A tyrosine on a short helix sits at the center of this binding site, offering a ring to pack against and a hydroxyl for hydrogen bonding. Around it lie nonpolar side chains, two lysines and an arginine. The target is a phage transcriptional regulator from Arsenophonus, and the binder is a nanobody of 116 residues. Every structure and every verdict on binding here is computed, not measured.

Target sequence: MKSIDKDTPQFTLPSMIPTDIAITLSGKSKALFYYAKRFDPHFPQGVLMQHNGRSRVMYPTAEICQYFKVEA

Starting nanobody: EVQLVESGGGLVQAGGSLRLSCAASGSISGALAVGWYRQAPGKQRVVVASIVDGRNLFYSNSVKGRFTISRDNAKNTVYLQMNSLKPEDTAVYYCWLMGEDGTDYWGQGTQVTVSS

Predicted complex (target, then binder):
């Protein structure tokens, strides 16, 4: 029985992503992303985390995908 | 930092009109959003009208059809045309700007009083 590997790469985002990646993932403009964040109480909660030696706001990838109805 | 100065408030009778102006100290063309909030006595400050991405207009239900937000990028100015004013529109009106990094900037406010 021959084993044939699929030639399809797997792509997986980290479980937590910074704001710039979240905006790109959302498919919305930066302005619409921040406007939703400011005014929609259901907008995903960001968490301040250490990332690359800096304090950065990070979002759960799953929540961003669910809120904006997009696939990671 | 951006400084915002409102003008055009005052006393007006119900059914009247006022035009508020908000002068910005810097260019507003790069702002993510600009708009107007109001705060009535004893109430929370709430959004009234916004321009997002320089083209997407949002109005609260209480002012739709009566108020019009606009901007003049050359003058770095945001306007609120308020028509068919009601006593319920009495509030301090604040200019608001969201900078490119999401930072909020506020003016000091201008009083609008609508008498019955």
């Amino acid at each position: 029985m021959k084993s044939i590997d699929k030639d399809t790469p797997q792509f997986t985002l980290p479980s937590m992503i910074p704001t710039d990646i979240a905006i790109t993932l959302s498919g919305k403009s930066k302005a619409l992303f921040y406007y939703a964040k400011r005014f929609d109480p259901h907008f995903p909660q960001g968490v301040l985390m250490q990332h690359n030696g800096r304090s950065r706001v990070m979002y759960p990838t799953a929540e961003i995908c669910q809120y904006f109805k997009v696939e990671a | 930092e951006v400084q915002l100065v409102e003008s055009g408030g005052g006393l007006v009778q119900a059914g009247g009109s006022l035009r508020l102006s908000c002068a910005a100290s810097g260019s507003i063309s790069g702002a993510l959003a600009v708009g107007w909030y109001r705060q009535a006595p004893g109430k929370q400050r709430v959004v009234v009208a916004s321009i997002v991405d320089g083209r997407n207009l949002f109005y609260s239900n209480s002012v739709k059809g009566r108020f019009t937000i606009s901007r003049d990028n050359a003058k770095n100015t945001v306007y609120l045309q308020m028509n068919s004013l009601k006593p319920e529109d009495t509030a301090v009106y604040y200019c608001w700007l969201m900078g490119e990094d999401g930072t909020d900037y506020w003016g000091q406010g201008t009083q609008v009083t609508v008498s019955s």

Numbering is sequential along each chain and follows no antibody scheme. The central tyrosine, target Tyr35, meets binder Ser50, Val52 and Phe58 from the CDR2 loop and Trp96 from CDR3. Framework residues Tyr37 and Val47 cover target Phe39, while binder Tyr37 and Asp104 make polar contacts with target Arg38. The starting design is the first running best.

## Variant 1: Asp53Trp and Phe58Trp

Tryptophans replace binder Asp53, which hydrogen-bonds to target Ser29 and touches Ala31, and binder Phe58, which rests on target Tyr35. The variant scores far below the running best. It has no reliable docked position, so its contacts are unknown, but the large rings may crowd the site.

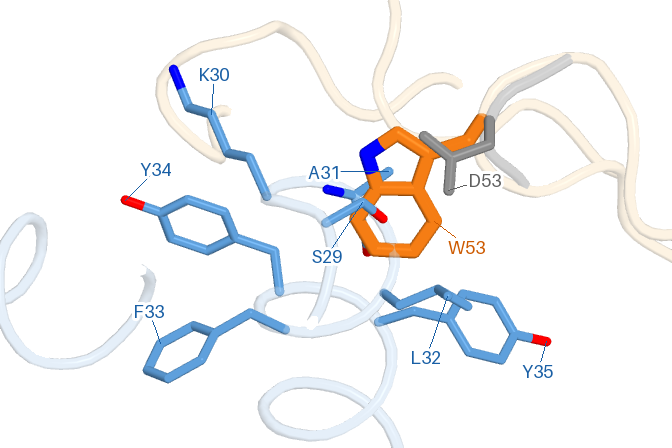
Asp53Trp is overlaid on the earlier pose, with the old side chain gray, the new one orange and target Ser29 through Tyr35 blue. Each close-up shows one of several predicted models, with close polar atoms joined by dashes; the description keeps to bonds found in a majority of the models.

## Variant 2: Leu32Val, Ser50Glu and Asp101Gln

Binder Leu32, in CDR1, lies against target Lys30, Ala31 and Tyr34. Binder Ser50 hydrogen-bonds to target Tyr35, and Asp101 grazes target Tyr34. Together the changes are expected to hurt badly. The binding geometry becomes uncertain, perhaps because valine reaches less of the helix or glutamate puts a charge in a confined space.

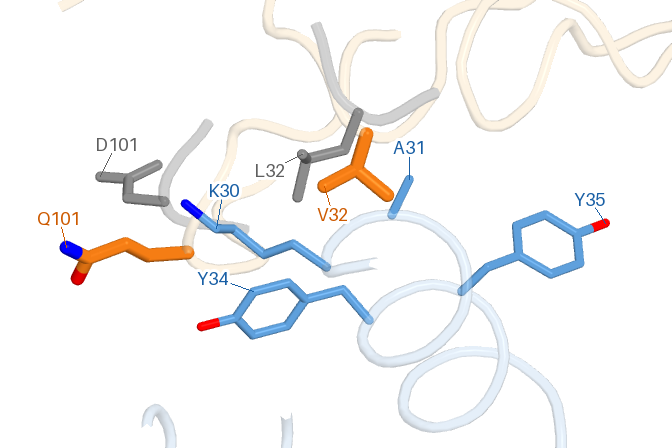
Leu32Val and Asp101Gln appear with target Lys30, Ala31, Tyr34 and Tyr35.

## Variant 3: Asn56Asp and Thr103Ser

Binder Asn56 only brushes target Leu32, and Thr103 in CDR3 has no lasting contact. The variant ranks about level with the running best and is not kept. Each new residue is as peripheral as the old one, which probably explains the tolerance.

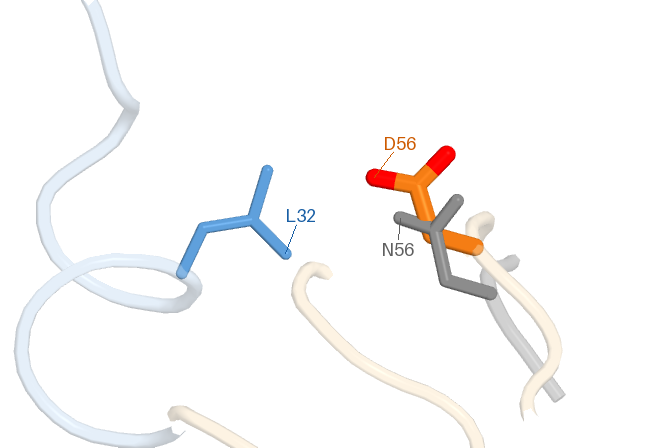
Asn56Asp is shown beside target Leu32.

## Variant 4: Leu32Gln, Ser50Met and Val52Trp

Binder Val52 nestles among target Ala31, Leu32 and Tyr35. It grows into tryptophan, while binder Leu32 turns polar against the helix and Ser50 loses the hydroxyl that bonds to target Tyr35. Binding is predicted to be much weaker. No dependable pose emerges, and crowding, lost nonpolar packing or the missing hydrogen bond could each contribute.

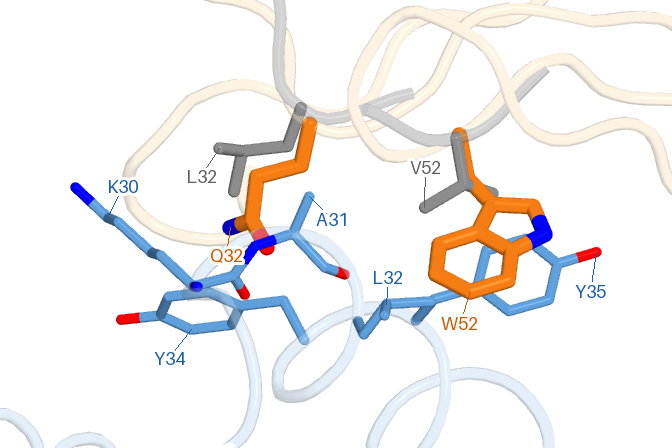
Val52Trp and Leu32Gln are laid onto the earlier pose near target Ala31, Leu32, Tyr34 and Tyr35.

## Variant 5: Leu32Phe and Val52Met

Two binder residues that share contact with target Ala31 become larger but stay nonpolar. This variant ranks worse than the running best. Its placement is uncertain, and the result suggests that shape matters here as well as hydrophobicity.

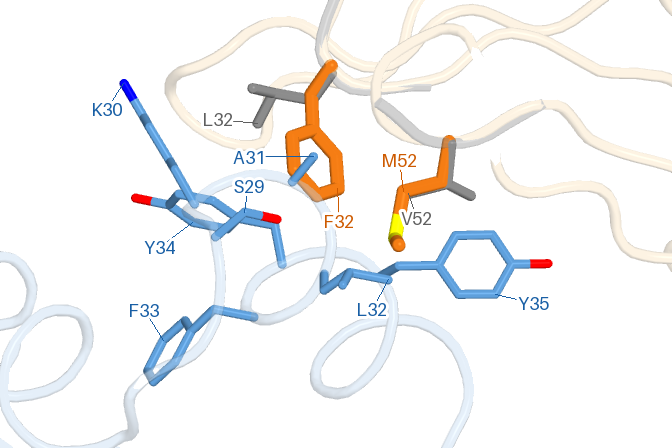
Leu32Phe and Val52Met are overlaid on the earlier pose along target Ser29 through Tyr35.

## Variant 6: Asp53Met, Asn56Met and Trp96Val

Binder Trp96 spans target Tyr35 and Phe39. It shrinks to valine as methionines replace Asp53, the partner of target Ser29, and the peripheral Asn56. The design scores well below the running best, with no settled pose. Valine is probably too short to bridge both rings, though the other changes may share the blame.

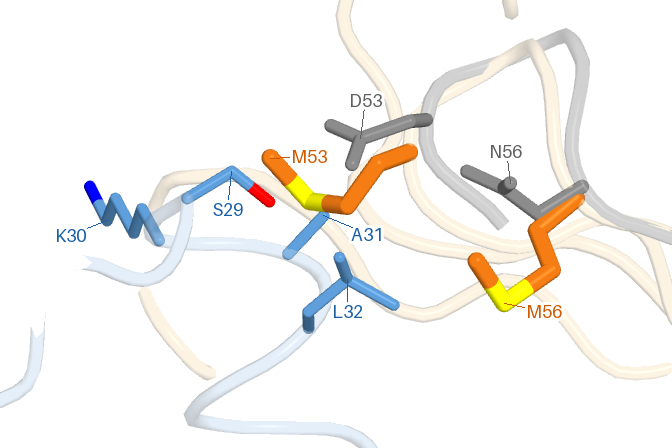
Asp53Met and Asn56Met are placed on the earlier pose beside target Ser29 through Leu32.

## Variant 7: Ser50Val and Asp53Met

Nonpolar residues replace the CDR2 side chains that hydrogen-bond to target Tyr35 and Ser29. The variant is predicted to bind far more weakly. Its contacts cannot be assigned, but neither new side chain can reproduce those bonds, a plausible cause of the loss.

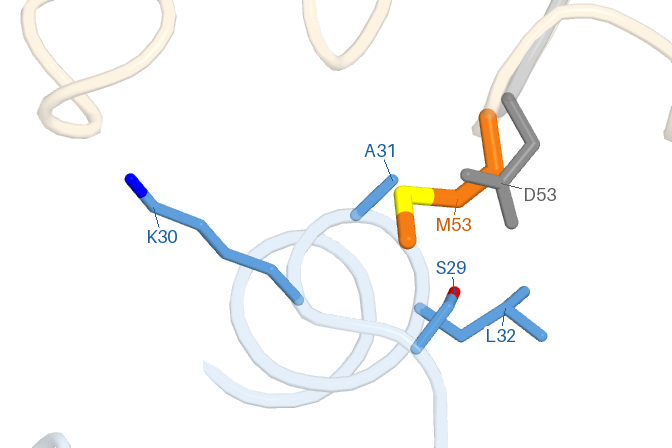
Asp53Met is superimposed on the earlier pose with target Ser29 through Leu32.

## Variant 8: Val52Met and Trp96Leu

Both original binder residues touch target Tyr35, and Trp96 also reaches Phe39. Lengthening one and shrinking the other is expected to hurt greatly. No clear complex is predicted. Leucine may be a poor substitute for the broad indole ring, although its effect cannot be separated from that of methionine.

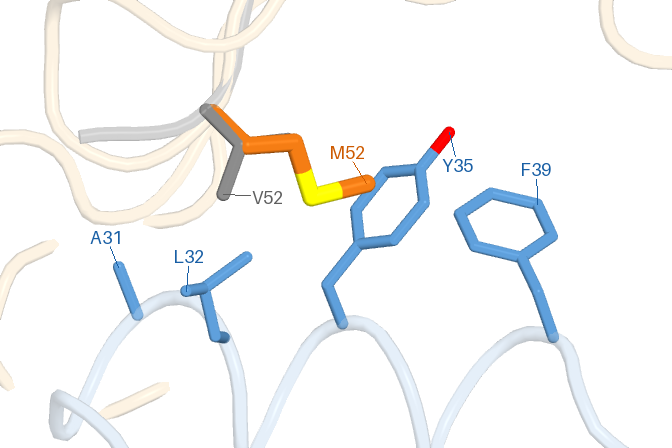
Val52Met is laid onto the earlier pose among target Ala31, Leu32, Tyr35 and Phe39.

## Variant 9: Val52Tyr and Trp96Val

The same two neighbors of target Tyr35 now trade sizes, with a ring added at position 52 and removed at 96. The result ranks far worse than the running best and lacks a trustworthy pose. Aromatic bulk apparently cannot simply be moved from one loop to the other.

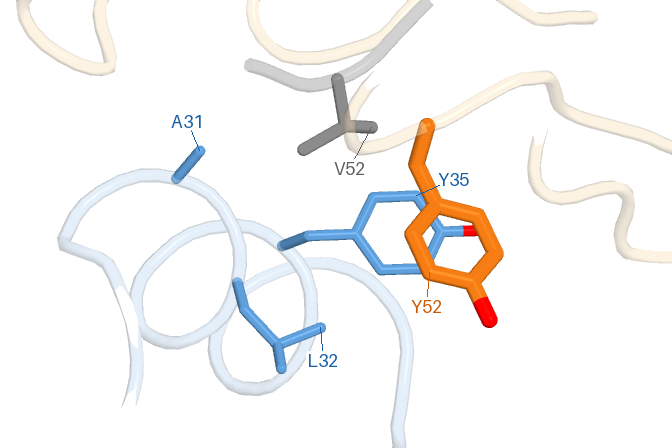
Val52Tyr appears with target Ala31, Leu32 and Tyr35.

## Variant 10: Asp53Asn and Asp101Ile

The binder gives up two negative charges, one bonded to target Ser29 and one on the fringe of Tyr34. Weaker binding is predicted, and the pose is unreliable. Since asparagine can still hydrogen-bond, the carboxylate itself may matter at position 53, but Asp101Ile could equally be responsible.

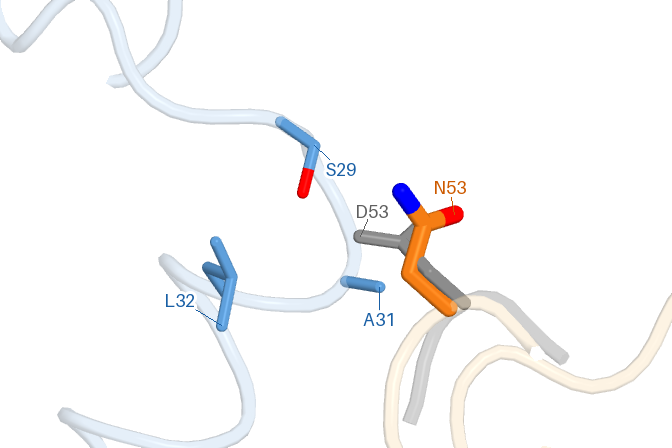
Asp53Asn is shown with target Ser29, Ala31 and Leu32.

## Variant 11: Asp53Leu, Trp96Val and Glu100His

These changes affect the binder's hydrogen bond to target Ser29, its packing on Tyr35 and Phe39, and a CDR3 residue with a backbone hydrogen bond to target Lys30. The variant scores far below the running best. Without a credible pose, the best clue is variant 6, which also pairs Trp96Val with a nonpolar residue at 53 and fares similarly.

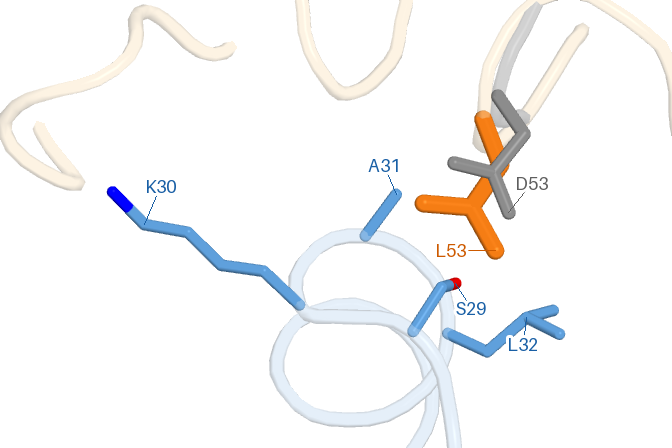
Asp53Leu is overlaid on the earlier pose next to target Ser29 through Leu32.

## Variant 12: Ser50Phe and Val52Asp

A ring replaces the binder serine bonded to target Tyr35, and an acid replaces the valine against target Ala31, Leu32 and Tyr35. The pair ranks much worse. The nanobody finds no definite position, possibly because phenylalanine lacks room and aspartate is costly to bury on a nonpolar patch.

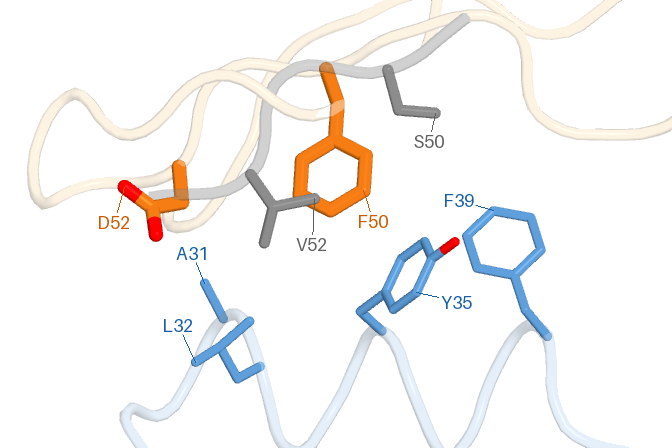
Val52Asp and Ser50Phe appear among target Ala31, Leu32, Tyr35 and Phe39.

## Variant 13: Phe58Pro and Glu100Asp

Proline replaces a binder ring that touches target Tyr35, and the glutamate with a backbone bond to target Lys30 becomes one carbon shorter. The combination is expected to hurt. The contacts are unresolved, but proline may distort the strand at the end of CDR2, whereas aspartate should still permit a backbone bond.

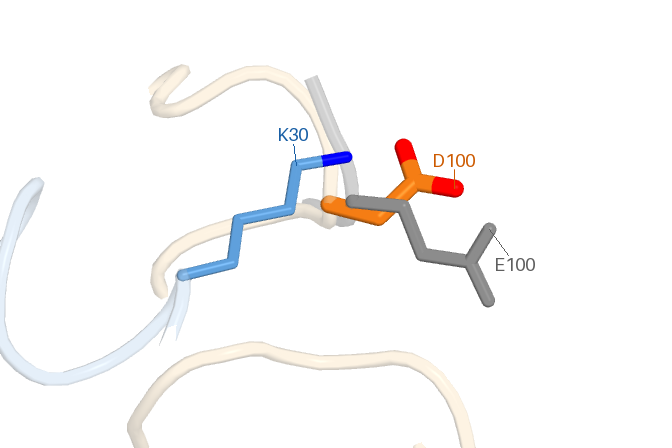
Glu100Asp is shown beside target Lys30.

## Variant 14: Leu32Phe and Asp53Phe

Binder Leu32 and Asp53 both touch target Ala31, and the aspartate also bonds to target Ser29. With phenylalanine at both positions, the nanobody is predicted to bind much more weakly. It has no convincing pose, which may reflect excess bulk, the lost hydrogen bond or both.

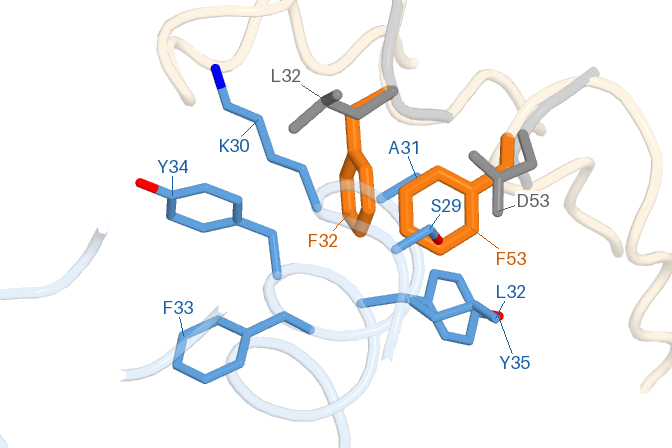
Leu32Phe and Asp53Phe are set on the earlier pose along target Ser29 through Tyr35.

## Variant 15: Asn56Pro and Glu100Asp

Proline replaces binder Asn56, which skims target Leu32, and Glu100 is again shortened beside target Lys30. This variant scores above the running best and takes its place, so both changes carry forward.

Asp100 keeps the backbone bond to Lys30, and Pro56 makes no persistent contact. Binder Leu57 now packs against target Tyr35 in place of Phe58, while Asp53 loses its packing on target Ala31. These contacts do not clearly explain the gain, though proline may favor a useful CDR2 shape. The shared Glu100Asp points to Phe58Pro as the likelier problem in variant 13.

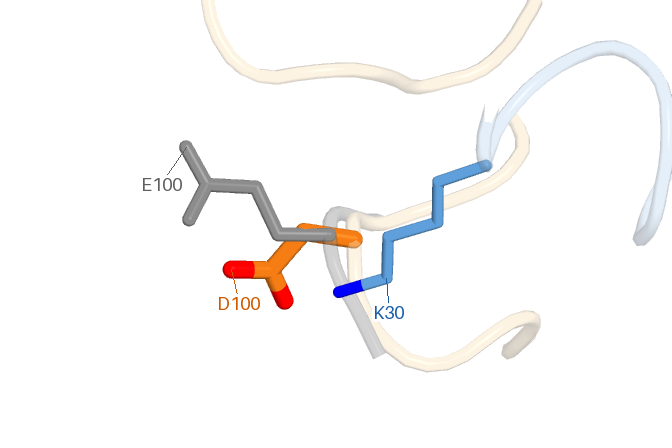
Glu100Asp appears with target Lys30.

## Variant 16: Pro56Tyr, Phe58Lys and Gly102Glu

In the new running best, Pro56 has no regular partner, while Phe58 and Gly102 only graze target Tyr35 and Tyr34, respectively. The variant is predicted to bind more tightly and becomes the running best, with all three changes kept.

Binder Glu102 lies against target Tyr34, forms a salt bridge with Lys37 and makes a backbone hydrogen bond with Arg38. Binder Tyr56 covers target Leu32, and Lys58 rests on target Tyr35, presumably through its hydrocarbon stem. Asp53 regains contact with target Ala31. In exchange, binder Tyr37 loses its hydrogen bond to target Arg38, and Leu57 and Met98 stop packing on target Tyr35 and Tyr34, respectively. Charge pairing and wider coverage of the helix probably outweigh these losses, but no single change can take the credit.

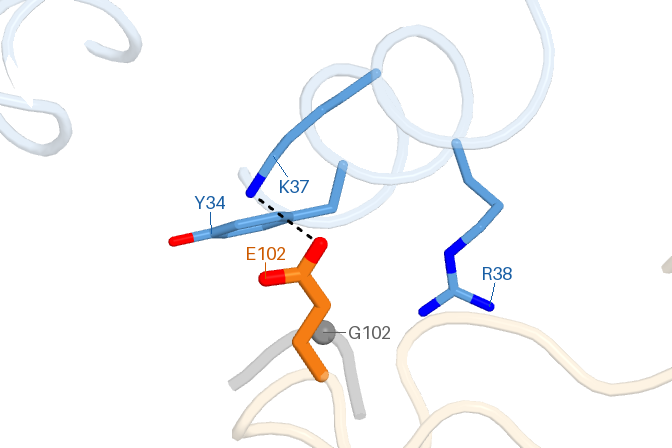
Gly102Glu is shown with target Tyr34, Lys37 and Arg38.

## Variant 17: Ser50Arg, Tyr56Leu and Asp104Ser

Binder Ser50 bonds to target Tyr35, Tyr56 touches target Leu32, and Asp104 forms a salt bridge with target Arg38. Replacing all three ranks far worse, and the running best stands. The pose is uncertain, but arginine may be too large for position 50, and serine cannot balance the charge of Arg38.

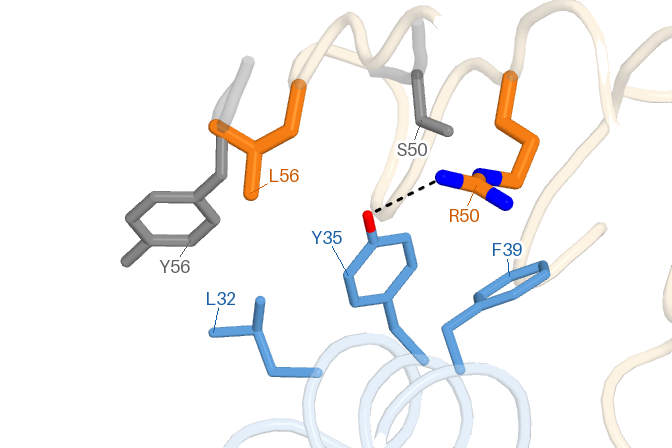
Ser50Arg and Tyr56Leu appear with target Leu32, Tyr35 and Phe39.

## What the predictions favor

The best design overall is variant 16, which differs from the start by Asn56Tyr, Phe58Lys, Glu100Asp and Gly102Glu. It ranks far better than the starting nanobody, although its predicted interface is only moderately confident.

Final nanobody: EVQLVESGGGLVQAGGSLRLSCAASGSISGALAVGWYRQAPGKQRVVVASIVDGRYLKYSNSVKGRFTISRDNAKNTVYLQMNSLKPEDTAVYYCWLMGDDETDYWGQGTQVTVSS

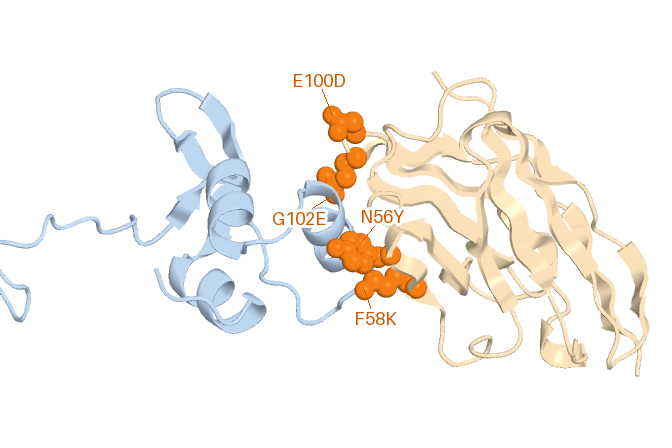
The final complex shows the target in pale blue and the binder in pale orange, with side chains that differ from the start as orange spheres.

The predictions favor a binder core fitted closely around target Tyr35: a small hydrogen-bonding serine at 50, a compact valine at 52 and a broad tryptophan at 96. Beside it, binder Leu32 packs on the helix, Asp53 bonds to target Ser29, and framework Tyr37 and Val47 cover target Phe39. Every variant that alters binder position 32, 50, 52, 53 or 96 scores lower, though none tests a change alone.

The room for predicted improvement lies at the rim. There the favored design has an aromatic residue at 56 against target Leu32, a long side chain at 58 along Tyr35, a backbone bond from position 100 to Lys30, and acids at 102 and 104 facing Lys37 and Arg38. The predictions argue against adding bulk or charge to the core, shrinking Trp96, placing proline at 58, or removing the polar partners of target Ser29, Tyr35 and Arg38.